Side-chain requirements of a minibinder against UPF0146 protein EF811_04500

The site considered here on UPF0146 protein EF811_04500, from Methanonatronarchaeia, sets hydrophobic side chains among charged and amide groups, many of them on loops. A binder has to cover the nonpolar surface while accommodating polar neighbours that are costly to strip of water. All structures and binding effects described here, however plausible, are computed rather than measured.

Target sequence: MKKIQGHKEITQYITKNYSQSKKIIEIGTGKHLEFVKTLQKNLDAEIIAIDIKKHPETTQDNVFNPNLQIYRNADLIYTIRPPLELQKPIAKITNKVQADLIIKPFEKEIQDLSKHLQTFKLKNLGPIPIYIGKPKPKTPFHQN

Starting minibinder, 63 residues: DENAYKAEEYFLMAVGLVQNIGKELDETIADGSEKARKDFIDSLKDDKKTFISFINRVIDLLQ

A model of the two together, with the target as the first chain:
């Protein structure tokens, strides 16, 4: 069965650029754990799969009403082909927990998330477009 | 059925959205300021569009 387009390029990018990460999270896996399993082979990091439905190998959570403890201390949160409606709540979670964000869009379905992140920029991994977000600086007042 | 599976996902997203609106309303009432009320109303207008989008996706998938 053919993997999602960009699987190789994206997992190689994450492996190279997040090699020192301790915790990486994929949001919206459904039953498709191909990215998670490749990253688990490549990295020592804890790689967590999140889905809105309960599955044996995922953690259940709803990004519109999230349990932020699941996401704390993540170095990277990434999502593959998310619906437009999920992108803003995912960016808000990413910023709150001070993680980097990677979105691989479905075709051209990408929202402008620059209001919620310090930066949000297109990067082409060869033929594969992704968007990379960096969290806004956290104020000292927001400890815990 | 793949469509039914997807429809349930969108409905669950709508449920989470409404639950979060409830939390924001509680915070707005506790704050009491005119700015808090205006910000909540602006957010609620956007949430209404998002909620309708989820319901439309459910209807489309189950037709």

In the starting model, binder helix 1 runs past target Ile52, Lys53, Phe64 and Asn65, while helix 2 meets target Phe64 and Glu85. All mutations are in the binder, and each mutant is compared with the parent sequence, meaning the best design up to that point.

(1) Tyr5Thr with Asn20Ile scores below the parent sequence. Binder Tyr5 rests against target Lys31, Lys53 and His55, hydrogen bonding to the last two, whereas threonine only grazes Lys53. Binder Ile20 makes marginal contact with target Phe64 and Asn65, and binder Phe54 gains packing against target Leu86. The decline cannot be assigned to either mutation alone.

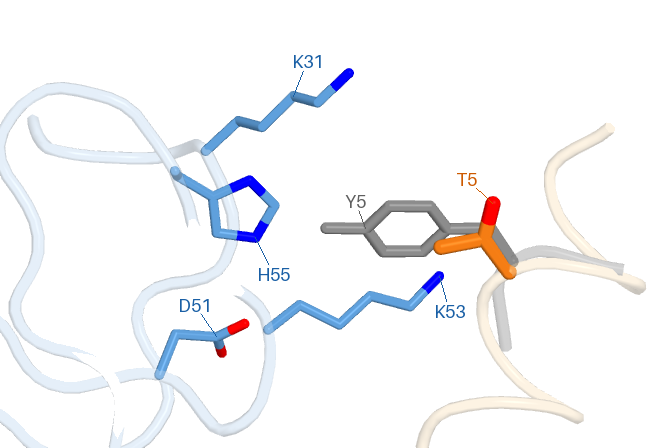
Tyr5Thr beside target Lys31, Lys53 and His55, with the old side chain in gray, the new one in orange and target residues in blue. Each close-up shows one of several predicted models, with close polar atoms joined by dashes; some don't hold up in repeat predictions, and the text doesn't count them.

(2) With Gly16Asn, predicted affinity falls sharply. Binder Gly16 lies in light contact with target Asn62, Phe64 and Asn65, and the mutant cannot be placed reliably on the target. A reasonable inference is that the helix passes too close to this loop to accommodate a side chain of that size.

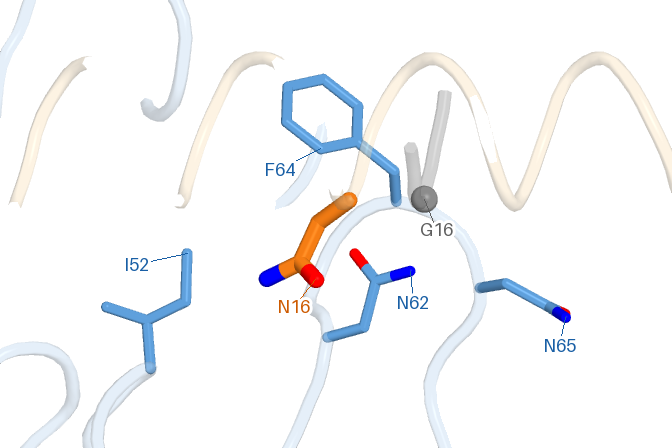
Gly16Asn with target Ile52, Asn62, Phe64 and Asn65.

(3) Tyr5Glu and Glu8Asp together are predicted to boost binding, and both are carried forward. Binder Glu5 gives up the tyrosine's packing and hydrogen bonds and only brushes target Lys53, while binder Asp8 preserves the packing and salt bridge with that lysine. The contacts do not explain the gain, although extra negative charge near target Lys31 and Lys53 may contribute.

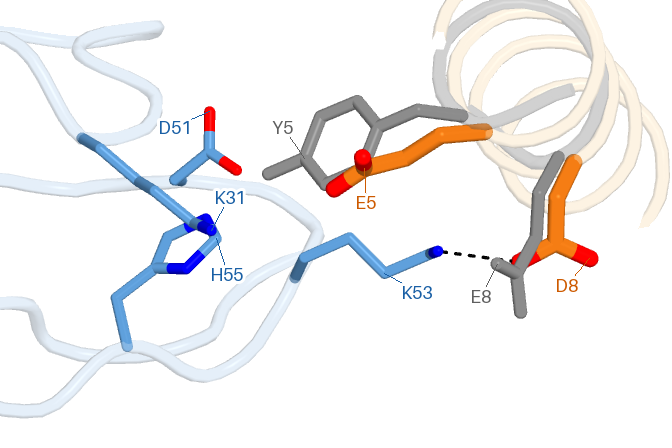
Tyr5Glu and Glu8Asp with target Lys31, Asp51, Lys53 and His55.

(4) Glu9Arg with Arg57Leu leaves predicted affinity about level, and the parent sequence is retained. Binder Arg9 replaces a like-charge approach to target Asp51 with a salt bridge, but binder Leu57 forfeits the bridge to target Glu85. Among other shifts, binder Glu5 pairs with target Lys53, while binder Met13 and Thr50 lose some packing. Gains and losses may simply cancel.

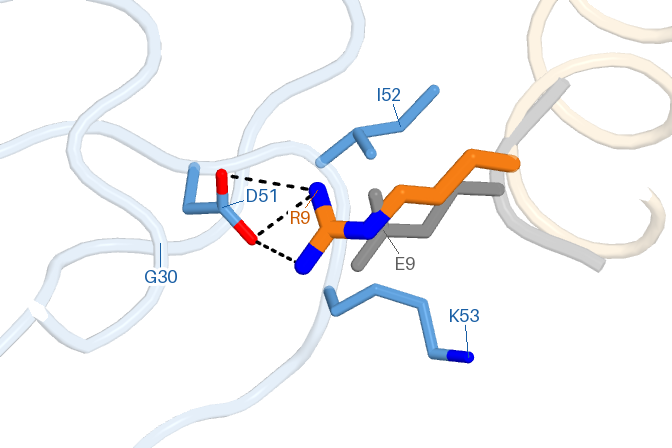
Glu9Arg near target Gly30, Asp51, Ile52 and Lys53.

(5) The Gln19Asn, Lys23Glu mutant scores far below the parent sequence. Both original binder residues hydrogen bond to target Asn65, and neither shorter replacement does so, although the asparagine still lies against it. A new salt bridge from binder Glu24 to target Lys92 does not compensate. Long polar side chains are probably needed to reach the target amide in a suitable geometry.

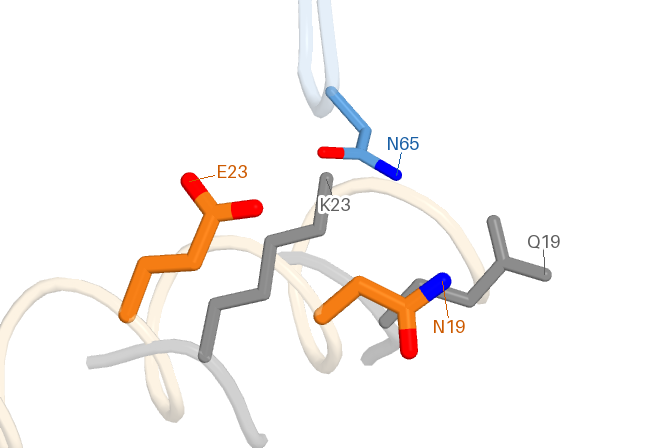
Gln19Asn and Lys23Glu with target Asn65.

(6) Predicted affinity falls with Glu9Leu and Met13Leu. Binder Leu9 removes the like charge near target Asp51 and stays against Ile52, but loses contact with Lys53. Binder Leu13 meets target Ile52, Phe64 and Leu86, as methionine does. The cost may come from removing an acid beside the lysine or from a poorer fit of the branched side chain at position 13.

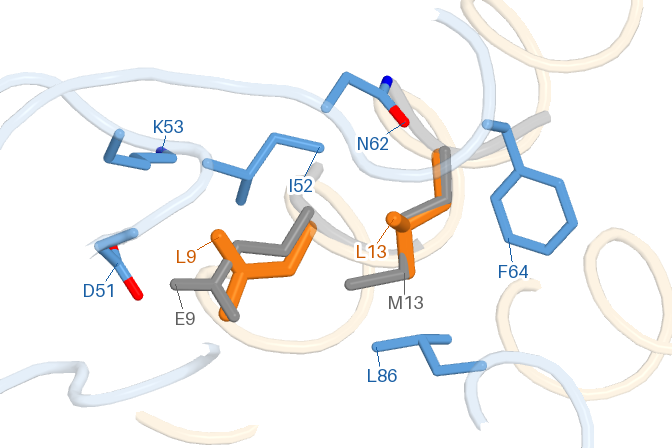
Met13Leu and Glu9Leu among target Asp51, Ile52, Lys53, Phe64 and Leu86.

(7) Leu12Ser with Phe54Pro is predicted to diminish binding greatly. Binder Ser12 keeps contact with target Ile52 and the backbone hydrogen bond to Asn62, but no longer packs against Lys53. Binder Phe54 covers target Phe64, Glu85 and Leu86, whereas proline scarcely reaches Glu85, and binder Met13 and Thr50 also lose packing. Lacking a backbone amide hydrogen, proline may additionally distort helix 2.

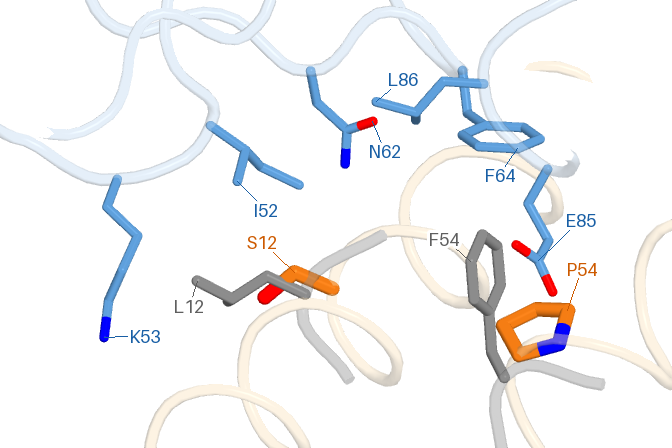
Leu12Ser and Phe54Pro with target Ile52, Lys53, Asn62, Phe64, Glu85 and Leu86.

(8) Leu17Asn scores below the parent sequence. Both side chains sit against target Phe64, so the difference probably lies in the chemistry of the contact. Leucine offers the ring a hydrocarbon surface, whereas an amide must shed water there with little hydrogen bonding in return.

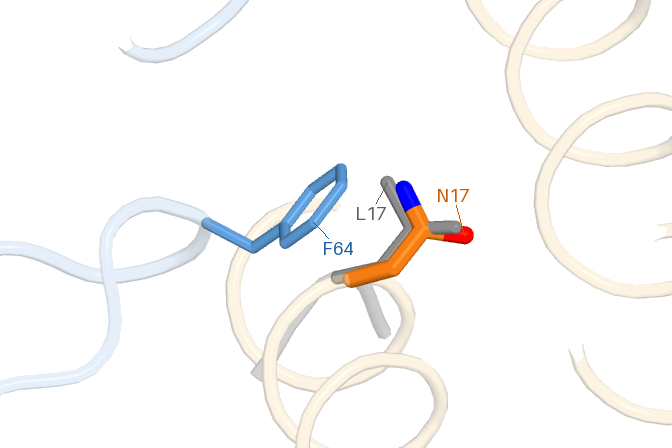
Leu17Asn next to target Phe64.

(9) Tyr10Phe makes no appreciable difference to predicted affinity and is not adopted. Without the hydroxyl, the binder ring goes from glancing contact with target Pro83 to packing against it. Either ring appears adequate beside this proline, and the hydroxyl seems to contribute little.

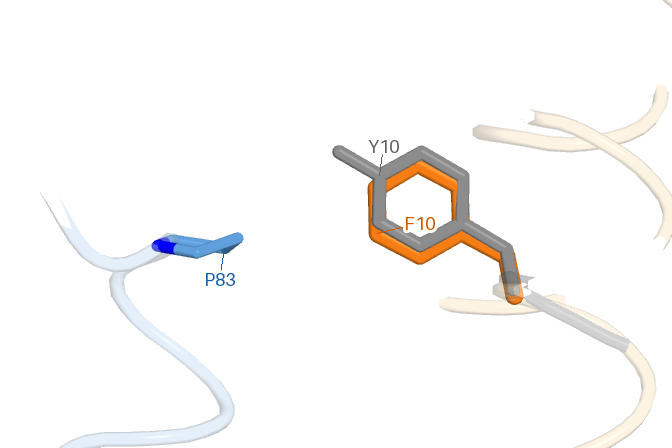
Tyr10Phe beside target Pro83.

(10) Ala36Ser scores about the same as the parent sequence, which stays in place. Neither side chain at this helix 2 position makes persistent contact with the target, consistent with a small change away from the interface being tolerated.

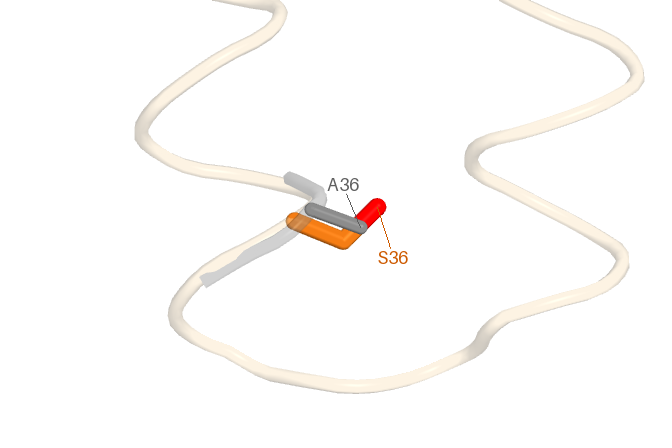
Ala36Ser, with no target residue near enough to be drawn.

(11) With Phe54Leu, predicted affinity rises, and the mutation joins the parent sequence. Binder Leu54 maintains packing against target Phe64 and Glu85 but gives up that against Leu86. The benefit belongs to this single mutation, yet no added contact accounts for it. The smaller aliphatic side chain may fit more comfortably beside the target ring, and leucine is also a good helix former.

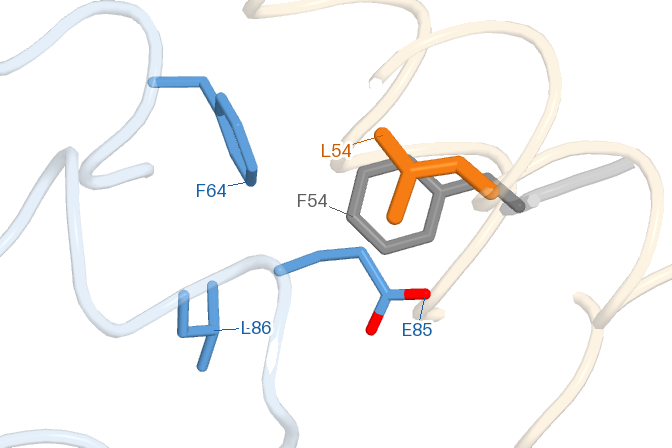
Phe54Leu with target Phe64, Glu85 and Leu86.

(12) Combining Leu17Phe and Asn20Phe is predicted to diminish binding. Binder Phe17 remains on target Phe64, and binder Phe20 settles against target Asn65. Meanwhile, binder Gln19 loses its hydrogen bond to that asparagine, and binder Asp8 its packing against target Lys53. The added bulk may displace a useful polar interaction, though the two rings are not tested separately.

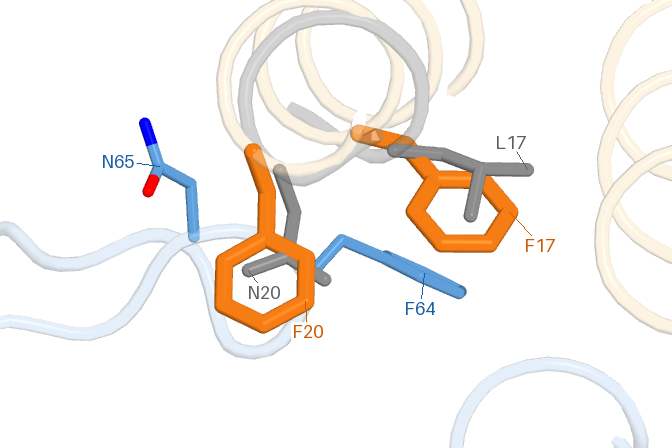
Asn20Phe and Leu17Phe beside target Phe64 and Asn65.

(13) Predicted affinity is essentially unchanged by Glu5Tyr with Ile55Leu, and neither is kept. The restored binder tyrosine packs against target Lys53, which glutamate only skims, while binder position 55 has no lasting target contact in either form. Unless the mutations offset each other, neither the ring nor the charge at position 5 matters much in this background.

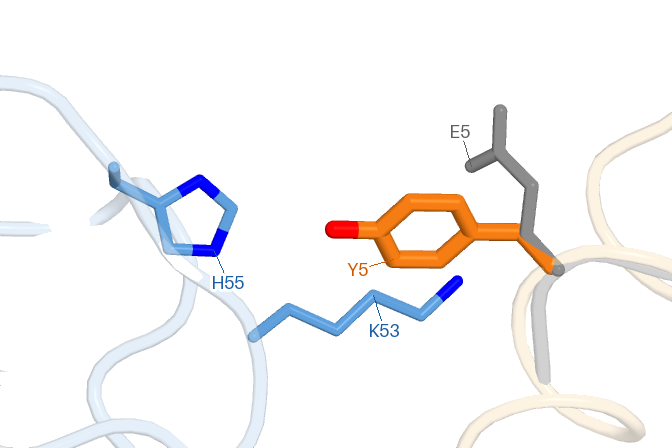
Glu5Tyr near target Lys53 and His55.

(14) Asp8Lys with Gly16Leu scores far below the parent sequence. Binder Lys8 loses the salt bridge and packing with target Lys53, whose charge it now shares. Binder Leu16 presses against target Ile52 and Asn62, and binder Asn20 gains contacts with target Phe64 and Asn65. However, binder Glu9 and Met13 lose packing, and the backbone hydrogen bond from binder Leu12 to target Asn62 disappears. This suggests a helix shifted by the leucine, although charge reversal may share the responsibility.

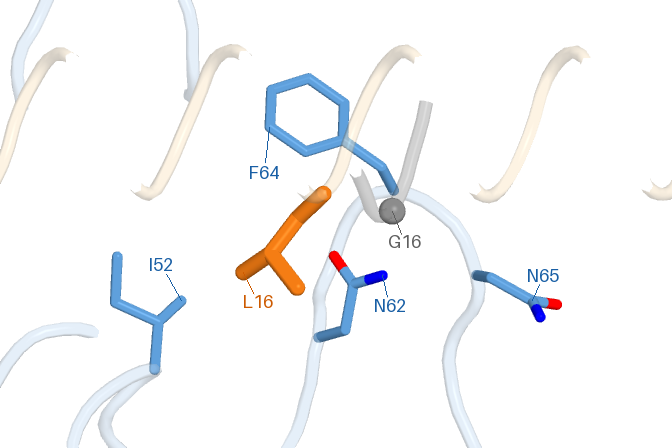
Gly16Leu among target Ile52, Asn62, Phe64 and Asn65.

(15) For Gly16Leu with Leu17Glu, predicted affinity falls steeply. The model gives no dependable arrangement of the complex, so new contacts cannot be described. Crowding at binder position 16 and a carboxylate replacing the leucine against target Phe64 are both plausible causes, in line with mutants 2 and 8.

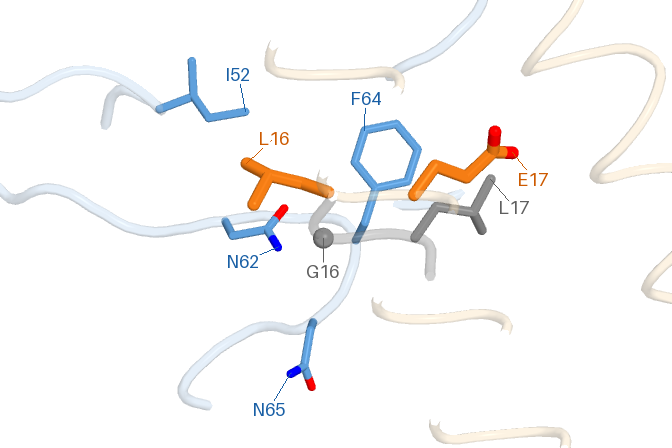
Gly16Leu and Leu17Glu with target Ile52, Asn62, Phe64 and Asn65.

(16) Tyr10Trp with Leu54Phe is predicted to diminish binding. Binder Trp10 extends contact from target Pro83 to Glu85 and Leu86, and binder Phe54 meets target Phe64 and Glu85 as leucine does. Nearby, binder Thr50 and Arg57 lose packing against target Phe64 and Glu85, respectively. Reversing the mutation adopted in mutant 11 could explain the decline, leaving the effect of tryptophan unresolved.

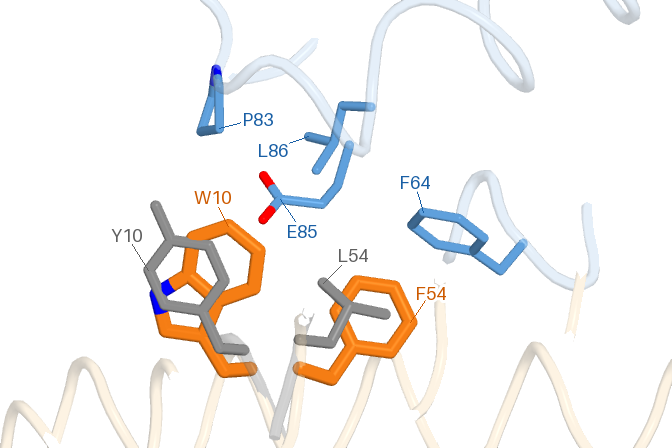
Tyr10Trp and Leu54Phe with target Phe64, Pro83, Glu85 and Leu86.

(17) Glu9Asp with Met13Tyr scores above the parent sequence, and both mutations are adopted. Binder Asp9 retains packing against target Ile52 and Lys53 and adds a salt bridge to the lysine, despite remaining near target Asp51. Binder Tyr13 takes over methionine's contacts with target Ile52, Phe64 and Leu86. The new ion pair, fuller coverage by the ring, or both may underlie the gain.

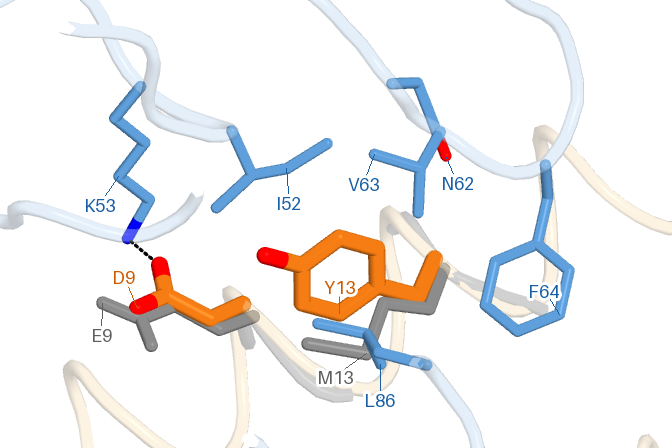
Met13Tyr and Glu9Asp among target Ile52, Lys53, Asn62, Val63, Phe64 and Leu86.

The best design overall is mutant 17, which carries Tyr5Glu, Glu8Asp, Glu9Asp, Met13Tyr and Phe54Leu. Its predicted affinity is far above that of the starting design, and its interface is modelled with confidence.

Final sequence: DENAEKADDYFLYAVGLVQNIGKELDETIADGSEKARKDFIDSLKDDKKTFISLINRVIDLLQ

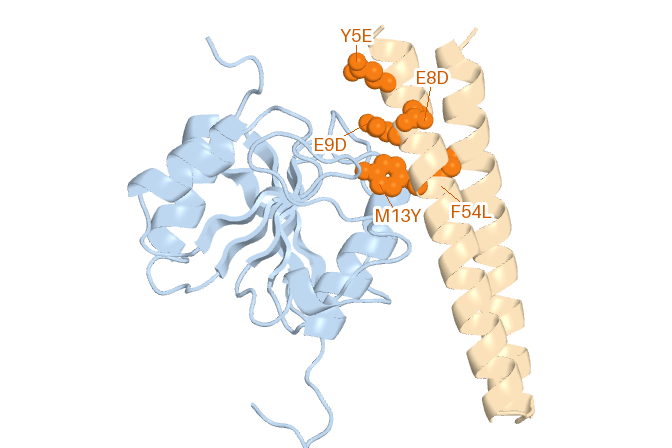
The whole final complex, with the target in pale blue, the binder in pale orange and side chains that differ from the start as orange spheres.

The predictions favor a binder with a closely fitted nonpolar centre over target Ile52, Phe64 and Leu86. Binder Leu12, Tyr13, Leu17 and Leu54 supply it, with single mutations supporting leucine over asparagine at position 17 and over phenylalanine at position 54. Glycine is favored at binder position 16, where the helix passes the target loop, and either tyrosine or phenylalanine serves at position 10 against target Pro83.

Around this centre, the predictions favor matched polar partners. Short acidic side chains at binder positions 8 and 9 pair with target Lys53, although each is tested only alongside another mutation. The long side chains of binder Gln19 and Lys23 hydrogen bond to target Asn65. In the final model, binder Ser53 and Arg57 also engage target Glu85, and binder Asp46 pairs with target Lys88, but their individual value is untested.

The predictions argue against bulk at binder position 16, polar side chains at 17, and shortening 19 and 23 together. Paired aromatic rings at 17 and 20, paired leucines at 9 and 13, and serine at 12 combined with proline at 54 are also disfavored. At this site, fit and chemical match appear to be better guides to predicted affinity than added contact alone.